The binder covers a largely helical surface of a family 9 glycosyl transferase, where aromatic and aliphatic side chains mix with charged ones and loops form the rim. It is an antibody Fv. Every structure and binding effect described here comes from computation rather than experiment.

Target sequence: MLLIAPWCKKLINGKENPKNYPWWPELISLIDEPIIQVGVAGELQLVPDFRQNLSIAELTKLLSISRTWISCDSFFQHLAWDVGKPGIVLWSVSDPKIFGHPENTNLLKDRSCLAPNQFLWWEQTEHDKEKFVRPEQVIPHLR

Starting binder: VH: EVQLVESGGGLVQPGGSLRLSCAASGYDSSRRGIHWVRQAPGKGLEWVARVNDEYGKESYNQKFKGRFTLSVDNSKNTAYLQMNSLRAEDTAVYYCARAMLLWWGQGTLVTVSS VL: DIQMTQSPSSLSASVGDRVTITCRSSQSISEGDRYILLHWYQQKPGKAPKLLIYTAMSLESGVPSRFSGSGSGTDFTLTISSLQPEDFATYFCSQSTKSGTTFGQGTKVEIK

A model of the two together, with the target as the first chain:
Amino acid sequence: MLLIAPWCKKLINGKENPKNYPWWPELISLIDEPIIQVGVAGELQLVPDFRQNLSIAELTKLLSISRTWISCDSFFQHLAWDVGKPGIVLWSVSDPKIFGHPENTNLLKDRSCLAPNQFLWWEQTEHDKEKFVRPEQVIPHLR
Amino acid sequence: EVQLVESGGGLVQPGGSLRLSCAASGYDSSRRGIHWVRQAPGKGLEWVARVNDEYGKESYNQKFKGRFTLSVDNSKNTAYLQMNSLRAEDTAVYYCARAMLLWWGQGTLVTVSS
Amino acid sequence: DIQMTQSPSSLSASVGDRVTITCRSSQSISEGDRYILLHWYQQKPGKAPKLLIYTAMSLESGVPSRFSGSGSGTDFTLTISSLQPEDFATYFCSQSTKSGTTFGQGTKVEIK
């Protein structure tokens, strides 16, 4: 089974987090194995099995029994790295050299997509779906 | 339920060596991200090292500068901390921990004294 | 390395009091990502530390709702809204990066 952590935290100004991957439905349609979504209450549900507000202990247990995972740049990828479960991170405006872990598969479309100042508020950065890899570029890494 | 059990602590003279063990028991299929943290008597917490054996990655607090070495034996579900050239200031309870320091063992006491 | 400085080093309070403990980092840890790797722990004598709050504000499962965390940038706060007898303990903050974890020096909370 595959885990997805598809959504970053909501921004203070209510705008969409520019780190949220925009093609989850298309990506999921290309995946043939069972998927469990993890996240917090109120996030958009993408698959029938959505587990909300899990504790760190519950997330760690779920990671241990999963084959791999896909997430945006969120807390989830840091937890997964700490417990030693490799997976795929879908990057856009945040820099995987700063916030990522080289042991994961870090999919960044191009370094020109990166925000010019990595230490400012994401509320000032607009979501741009052209800054993400396409689902077809993700699938080869799930094999 | 998950249990982490440290062992190998004891009394040692300055300049001596000890190897600490961290054994995982119960449900625990992700033994690879293990931390060592120490606490001197009456003092605060001090991070020592982390091993992630799946990636072949080890990180050390620079304070220990090559005196401490991590290893893992996956066949025994056990991580080790090899401590060499021990000094009086290394006297502490040594904990192993994992999962972003959520799960902690009970600790093992190391006393470095003449 | 990021240094973590807690204040106060100790405090005494009565049951029912609102208690505030602060933790200051030598560098900003909240401005580059809204997921802060700053955590709060409770430690009772002779026991291992227990995680209370992760990522500055998220309450760990089973932790009473009187505990809360806040802060950003360099300044972070643990609050106990109504102190209980079982809250007598030492409290630590930590921060984690790819290179390791740094703890604050601790704050001892004593019940009057």

The prefixes H: and L: mark the binder's heavy and light chains, and unprefixed residues belong to the target. Numbering runs sequentially along each chain. Each design is made from, and compared with, the working design, the best so far.

What does L:Y35F do in CDR-L1, where the tyrosine only grazes Lys9?

Result: The calculation registers essentially no difference, and the change is not kept. Phenylalanine finds no stable contact, while H:Tyr27 picks up Ser64. The hydroxyl seems to contribute little in this pose.

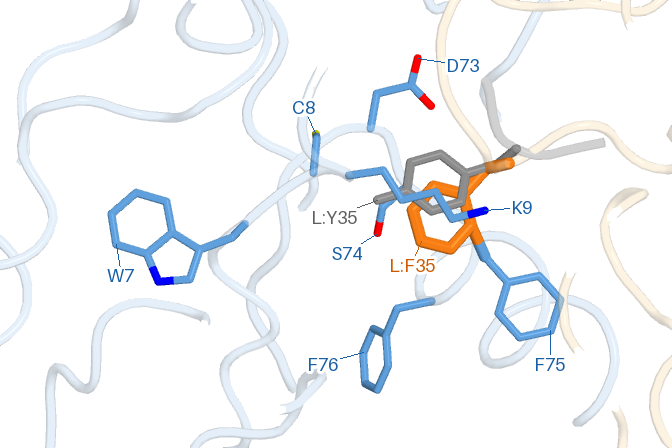
L:Y35F near Lys9, Asp73 and Phe75, with the old side chain gray, the new one orange and target residues blue. The close-ups each come from a single predicted structure, whose polar contacts are dashed; a bond that most other predictions lack is treated as absent in the text.

L:Arg34, also in CDR-L1, lies against Trp122. How does L:R34F fare?

Result: It is about level by the score and is set aside. The ring makes no lasting contact, suggesting that the arginine's packing is worth little at this stage.

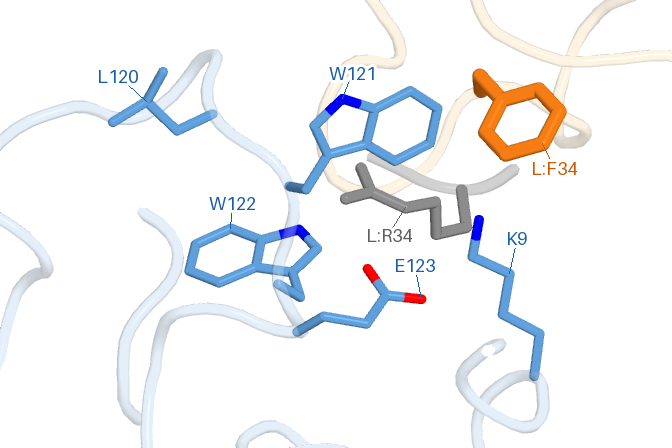
L:R34F near Trp121, Trp122 and Glu123.

In CDR-H3, H:Ala99 lightly touches Ile56, Thr60, Asp82 and Val83. What follows from H:A99R?

Result: This is a poorer predicted binder, and the model cannot place it reliably. Arginine could in principle pair with Asp82, but probably lacks room here.

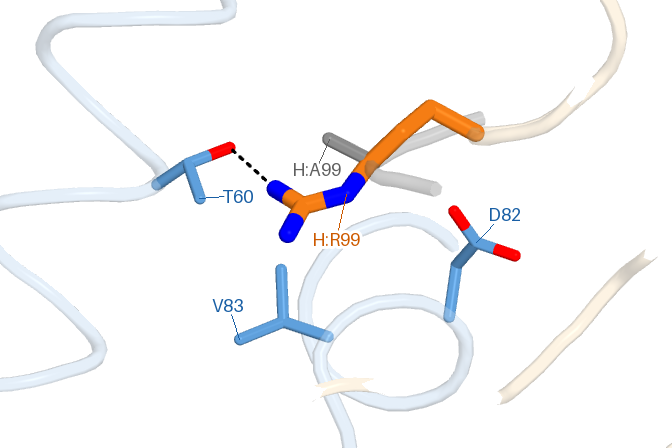
H:A99R near Thr60, Asp82 and Val83.

What is the effect of H:R50P, at a CDR-H2 residue resting on Trp81?

Result: The change is predicted to be damaging, and the binding pose becomes uncertain. Proline cannot reach as far as arginine and may also distort the local backbone.

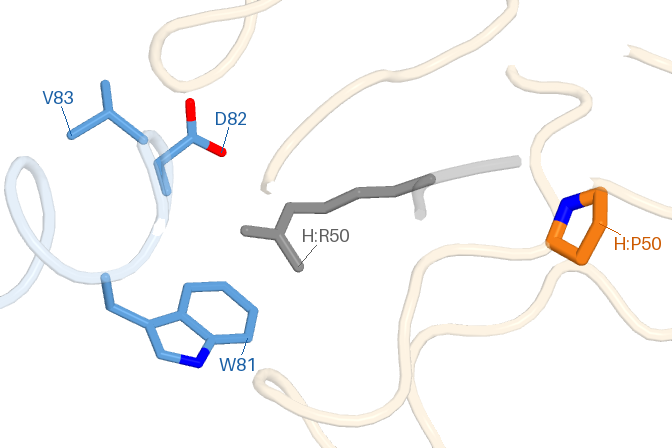
H:R50P laid onto the earlier pose, near Trp81, Asp82 and Val83.

H:Tyr27 in CDR-H1 leans on Lys61, and L:Glu31 in CDR-L1 on Phe119. What happens with H:Y27F/L:E31N?

Result: The modelled interface improves, and this becomes the working design. H:Phe27 keeps the Lys61 contact, while L:Asn31 has no consistent partner. Removing a charge beside an aromatic ring might help, but the contacts give no clear explanation, and neither change is tested alone.

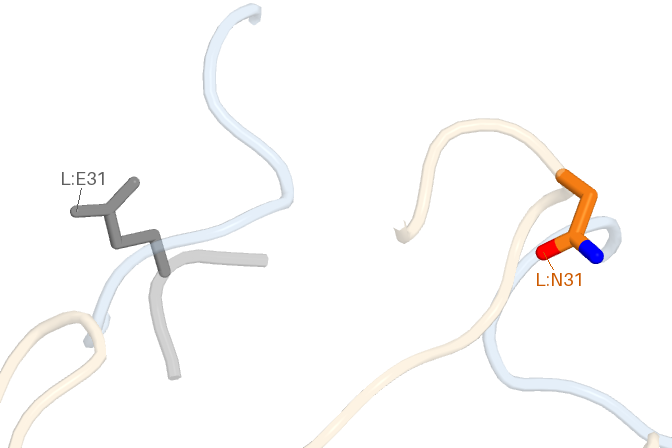
L:E31N with the old binder laid onto the new pose, where no target residue is close enough to be drawn.

How does H:R50P/H:A99V compare, given that the arginine meets Trp81 and the alanine skims Ile56, Thr60, Leu79 and Asp82?

Result: The calculation strongly disfavors the pair and finds no dependable pose. Proline was already harmful by itself. Branched valine may add crowding, though its share is unknown.

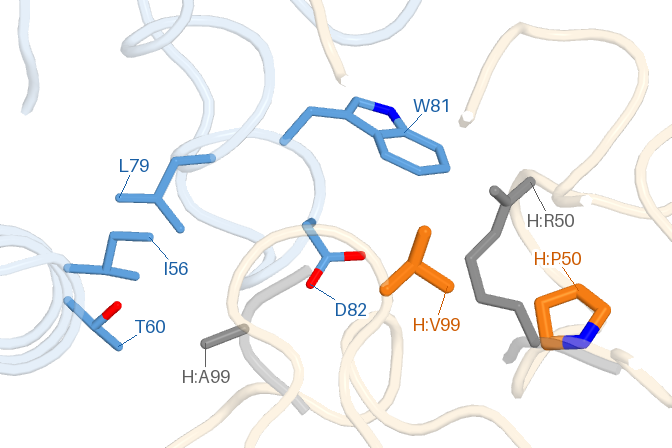
H:R50P/H:A99V laid onto the earlier pose, near Ile56, Thr60, Leu79, Trp81 and Asp82.

L:Arg34 now touches Phe99, and framework residue L:Tyr54 lies against Ile56 and Phe75. What does L:R34Y/L:Y54L bring?

Result: The design is inferior by the score, with an uncertain placement. An aromatic at L:34 was tolerated earlier, so suspicion falls on losing the L:Tyr54 ring, although that change is not isolated.

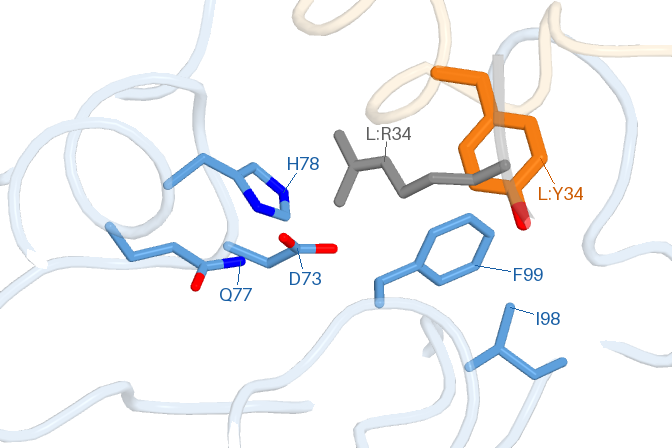
L:R34Y laid onto the earlier pose, near His78, Ile98 and Phe99.

H:Ser29 in CDR-H1 just brushes Ser64. What comes of H:S29F?

Result: The modelled interface deteriorates. Phenylalanine gains no firm partner, and although L:Leu37 reaches Phe75, H:Tyr55 loses Pro86 and H:Leu102 loses Ala57. The added bulk may shift the heavy chain.

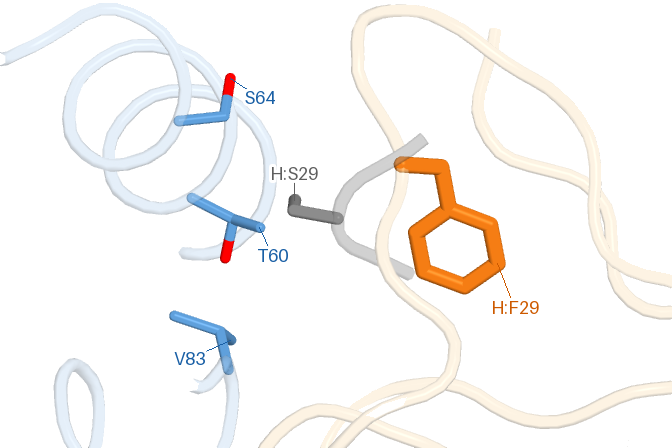
H:S29F near Thr60, Ser64 and Val83.

H:Gly33 in CDR-H1 makes a backbone-to-backbone hydrogen bond with Asp82, and H:Tyr55 in CDR-H2 contacts Pro86 and Glu103. How does H:G33H/H:Y55H perform?

Result: This is a much poorer predicted binder, with no trustworthy pose. A side chain at H:33 may obstruct the close backbone approach, but either histidine could be responsible.

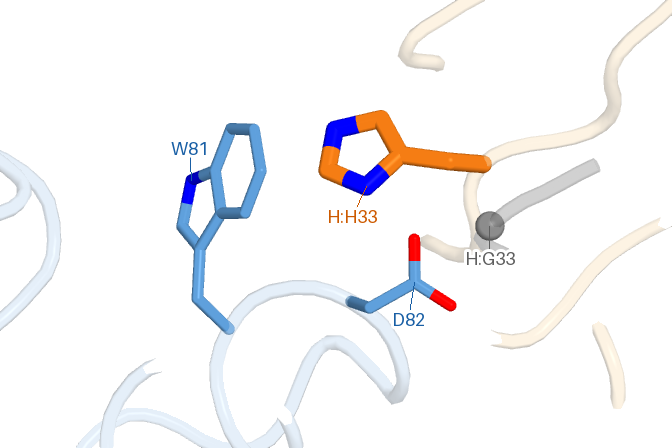
H:G33H near Trp81 and Asp82.

What about H:R32L/L:S61H, where the CDR-H1 arginine grazes Val83 and Gly84 and the CDR-L2 serine touches Ser55?

Result: The pair is predicted to be tolerated, without gain, and is not adopted. Histidine keeps the Ser55 contact, while leucine engages nothing steadily. Both positions appear peripheral.

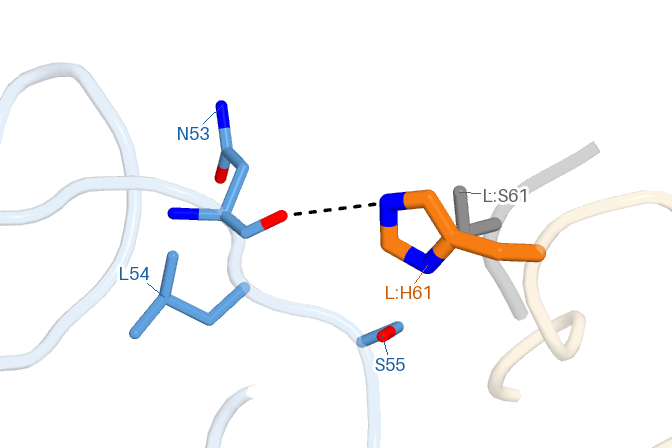
L:S61H near Asn53, Leu54 and Ser55.

L:Thr97 in CDR-L3 has no regular contact with the target. What does L:T97F do?

Result: The calculation strongly favors it, making this the new working design. The ring settles against Phe99, probably covering hydrophobic surface that threonine could not reach. CDR-L1 gains too: L:Arg34 contacts Ile12 and forms a salt bridge with Glu123, and L:Tyr35 hydrogen-bonds to Asp73.

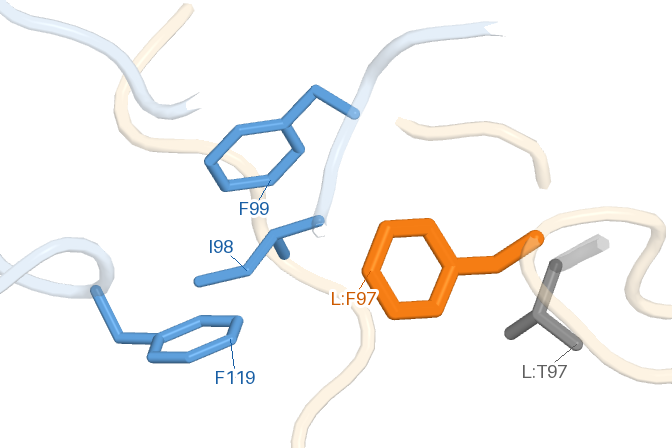
L:T97F near Ile98, Phe99 and Phe119.

H:Gly33 now sits in light contact with Asp82. What is the effect of H:G33Q?

Result: The change is predicted to be severely damaging. Glutamine presses on Asp82 and Val83, but H:Arg98 loses both its packing and its hydrogen bond to the backbone of Val83. As with histidine, the likely problem is a side chain in a space suited to glycine.

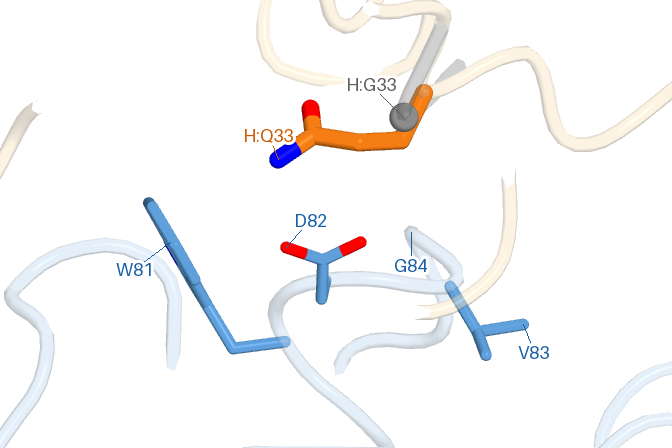
H:G33Q near Trp81, Asp82, Val83 and Gly84.

In CDR-L1, L:Asp33 forms a salt bridge with Lys19 and touches Trp122. How does L:D33H fare?

Result: The score hardly moves, and aspartate stays. Histidine holds no stable contact, and L:Asn31 and L:Gly32 lose backbone hydrogen bonds to Trp122, while L:Arg34 gains Leu11. The contacts do not explain why these losses cost so little.

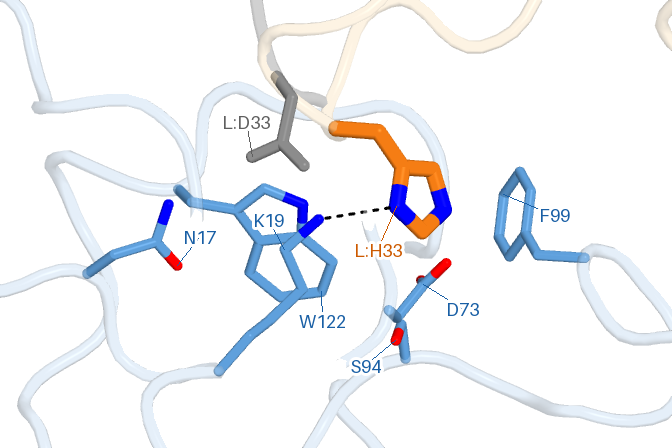
L:D33H near Asn17, Lys19 and Trp122.

H:Leu102 in CDR-H3 sits against Ile56 and Ala57. What happens with its isomer, in H:L102I?

Result: The modelled interface deteriorates sharply. Isoleucine keeps Ile56 but misses Ala57, and H:Arg98 loses its hold on Val83. Branching nearer the backbone probably spoils a close fit.

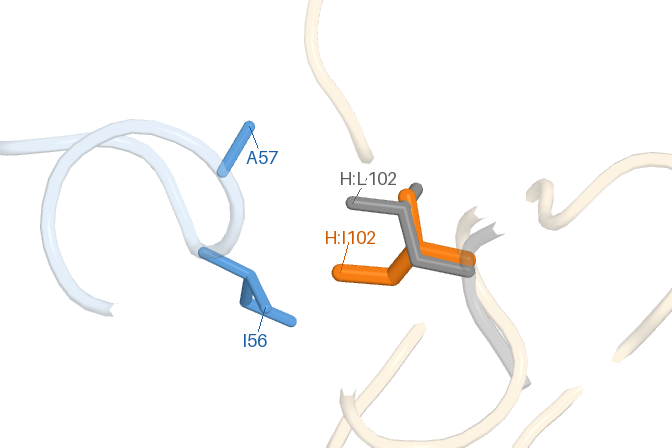
H:L102I near Ile56 and Ala57.

L:Tyr35 now hydrogen-bonds to Asp73 and contacts Ser74, Phe75 and His78. What follows from L:Y35L?

Result: This is a better predicted binder and takes over as the working design. Leucine retains Ser74 and Phe75 but gives up Asp73 and His78, and L:Ser72 leaves Trp121. The contacts alone do not explain the gain. A smaller nonpolar side chain may fit more easily, whereas phenylalanine, neutral in the starting design, kept the ring's bulk.

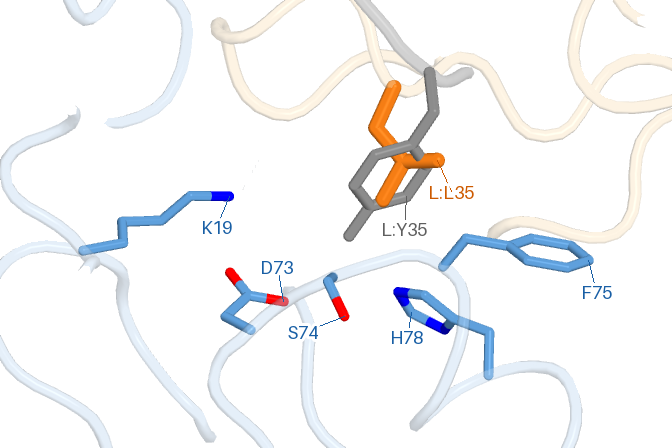
L:Y35L near Asp73, Ser74, Phe75 and His78.

L:Asp33 engages Asn17, Lys19 and Trp122, while L:Arg34 engages Lys9, Ile12, Trp121 and Glu123. What does L:D33Q/L:R34I do?

Result: The design is far inferior by the score and is dropped. Both salt bridges vanish, leaving glutamine on Lys9 and isoleucine on Trp121. L:Gly32 also loses its bond to Trp122, L:Leu35 loses Ser74, and H:Phe27 loses Thr60. Each position tolerated a change earlier, so the cost may come from losing both charges together, or from the loop now being more tightly engaged.

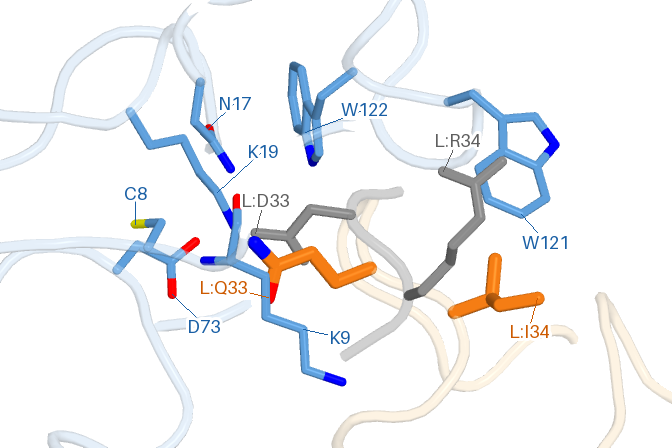
L:D33Q/L:R34I near Lys9, Asn17, Lys19, Trp121 and Trp122.

The best design overall carries H:Y27F/L:E31N/L:Y35L/L:T97F. It is a far better predicted binder than the start, and its interface is modelled with confidence.

Final binder: VH: EVQLVESGGGLVQPGGSLRLSCAASGFDSSRRGIHWVRQAPGKGLEWVARVNDEYGKESYNQKFKGRFTLSVDNSKNTAYLQMNSLRAEDTAVYYCARAMLLWWGQGTLVTVSS VL: DIQMTQSPSSLSASVGDRVTITCRSSQSISNGDRLILLHWYQQKPGKAPKLLIYTAMSLESGVPSRFSGSGSGTDFTLTISSLQPEDFATYFCSQSFKSGTTFGQGTKVEIK

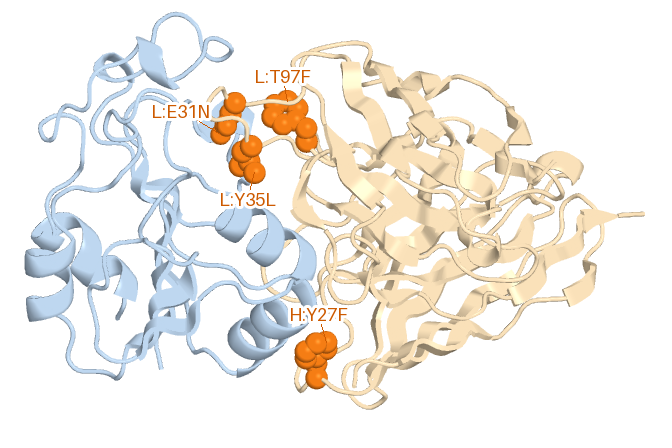
The whole final complex, with the target pale blue, the binder pale orange and side chains that differ from the start as orange spheres.

For this target, the predictions favor nonpolar packing supported by well-placed polar groups. On the light chain, that means an aromatic at L:97 against Ile98, Phe99 and Phe119, and leucine at L:35 with the L:Tyr54 ring around Phe75. L:Asp33 and L:Arg34 supply charges complementary to Lys19 and Glu123, and L:Asn31 hydrogen-bonds to Asp73.

On the heavy chain, the favored design has H:Phe27 along Thr60, Lys61 and Ser64, with H:Leu102 and H:Trp103 covering Ile56, Ala57 and Thr60. H:His35, H:Arg50 and the backbone of H:Met100 all hydrogen-bond to Asp82, and the methionine also packs against Phe75 and Leu79. Space here appears tight, so the predictions favor glycine at H:33 and alanine at H:99. They argue against bulk at H:29, proline at H:50, isoleucine at H:102, and removing the L:33 and L:34 charges together.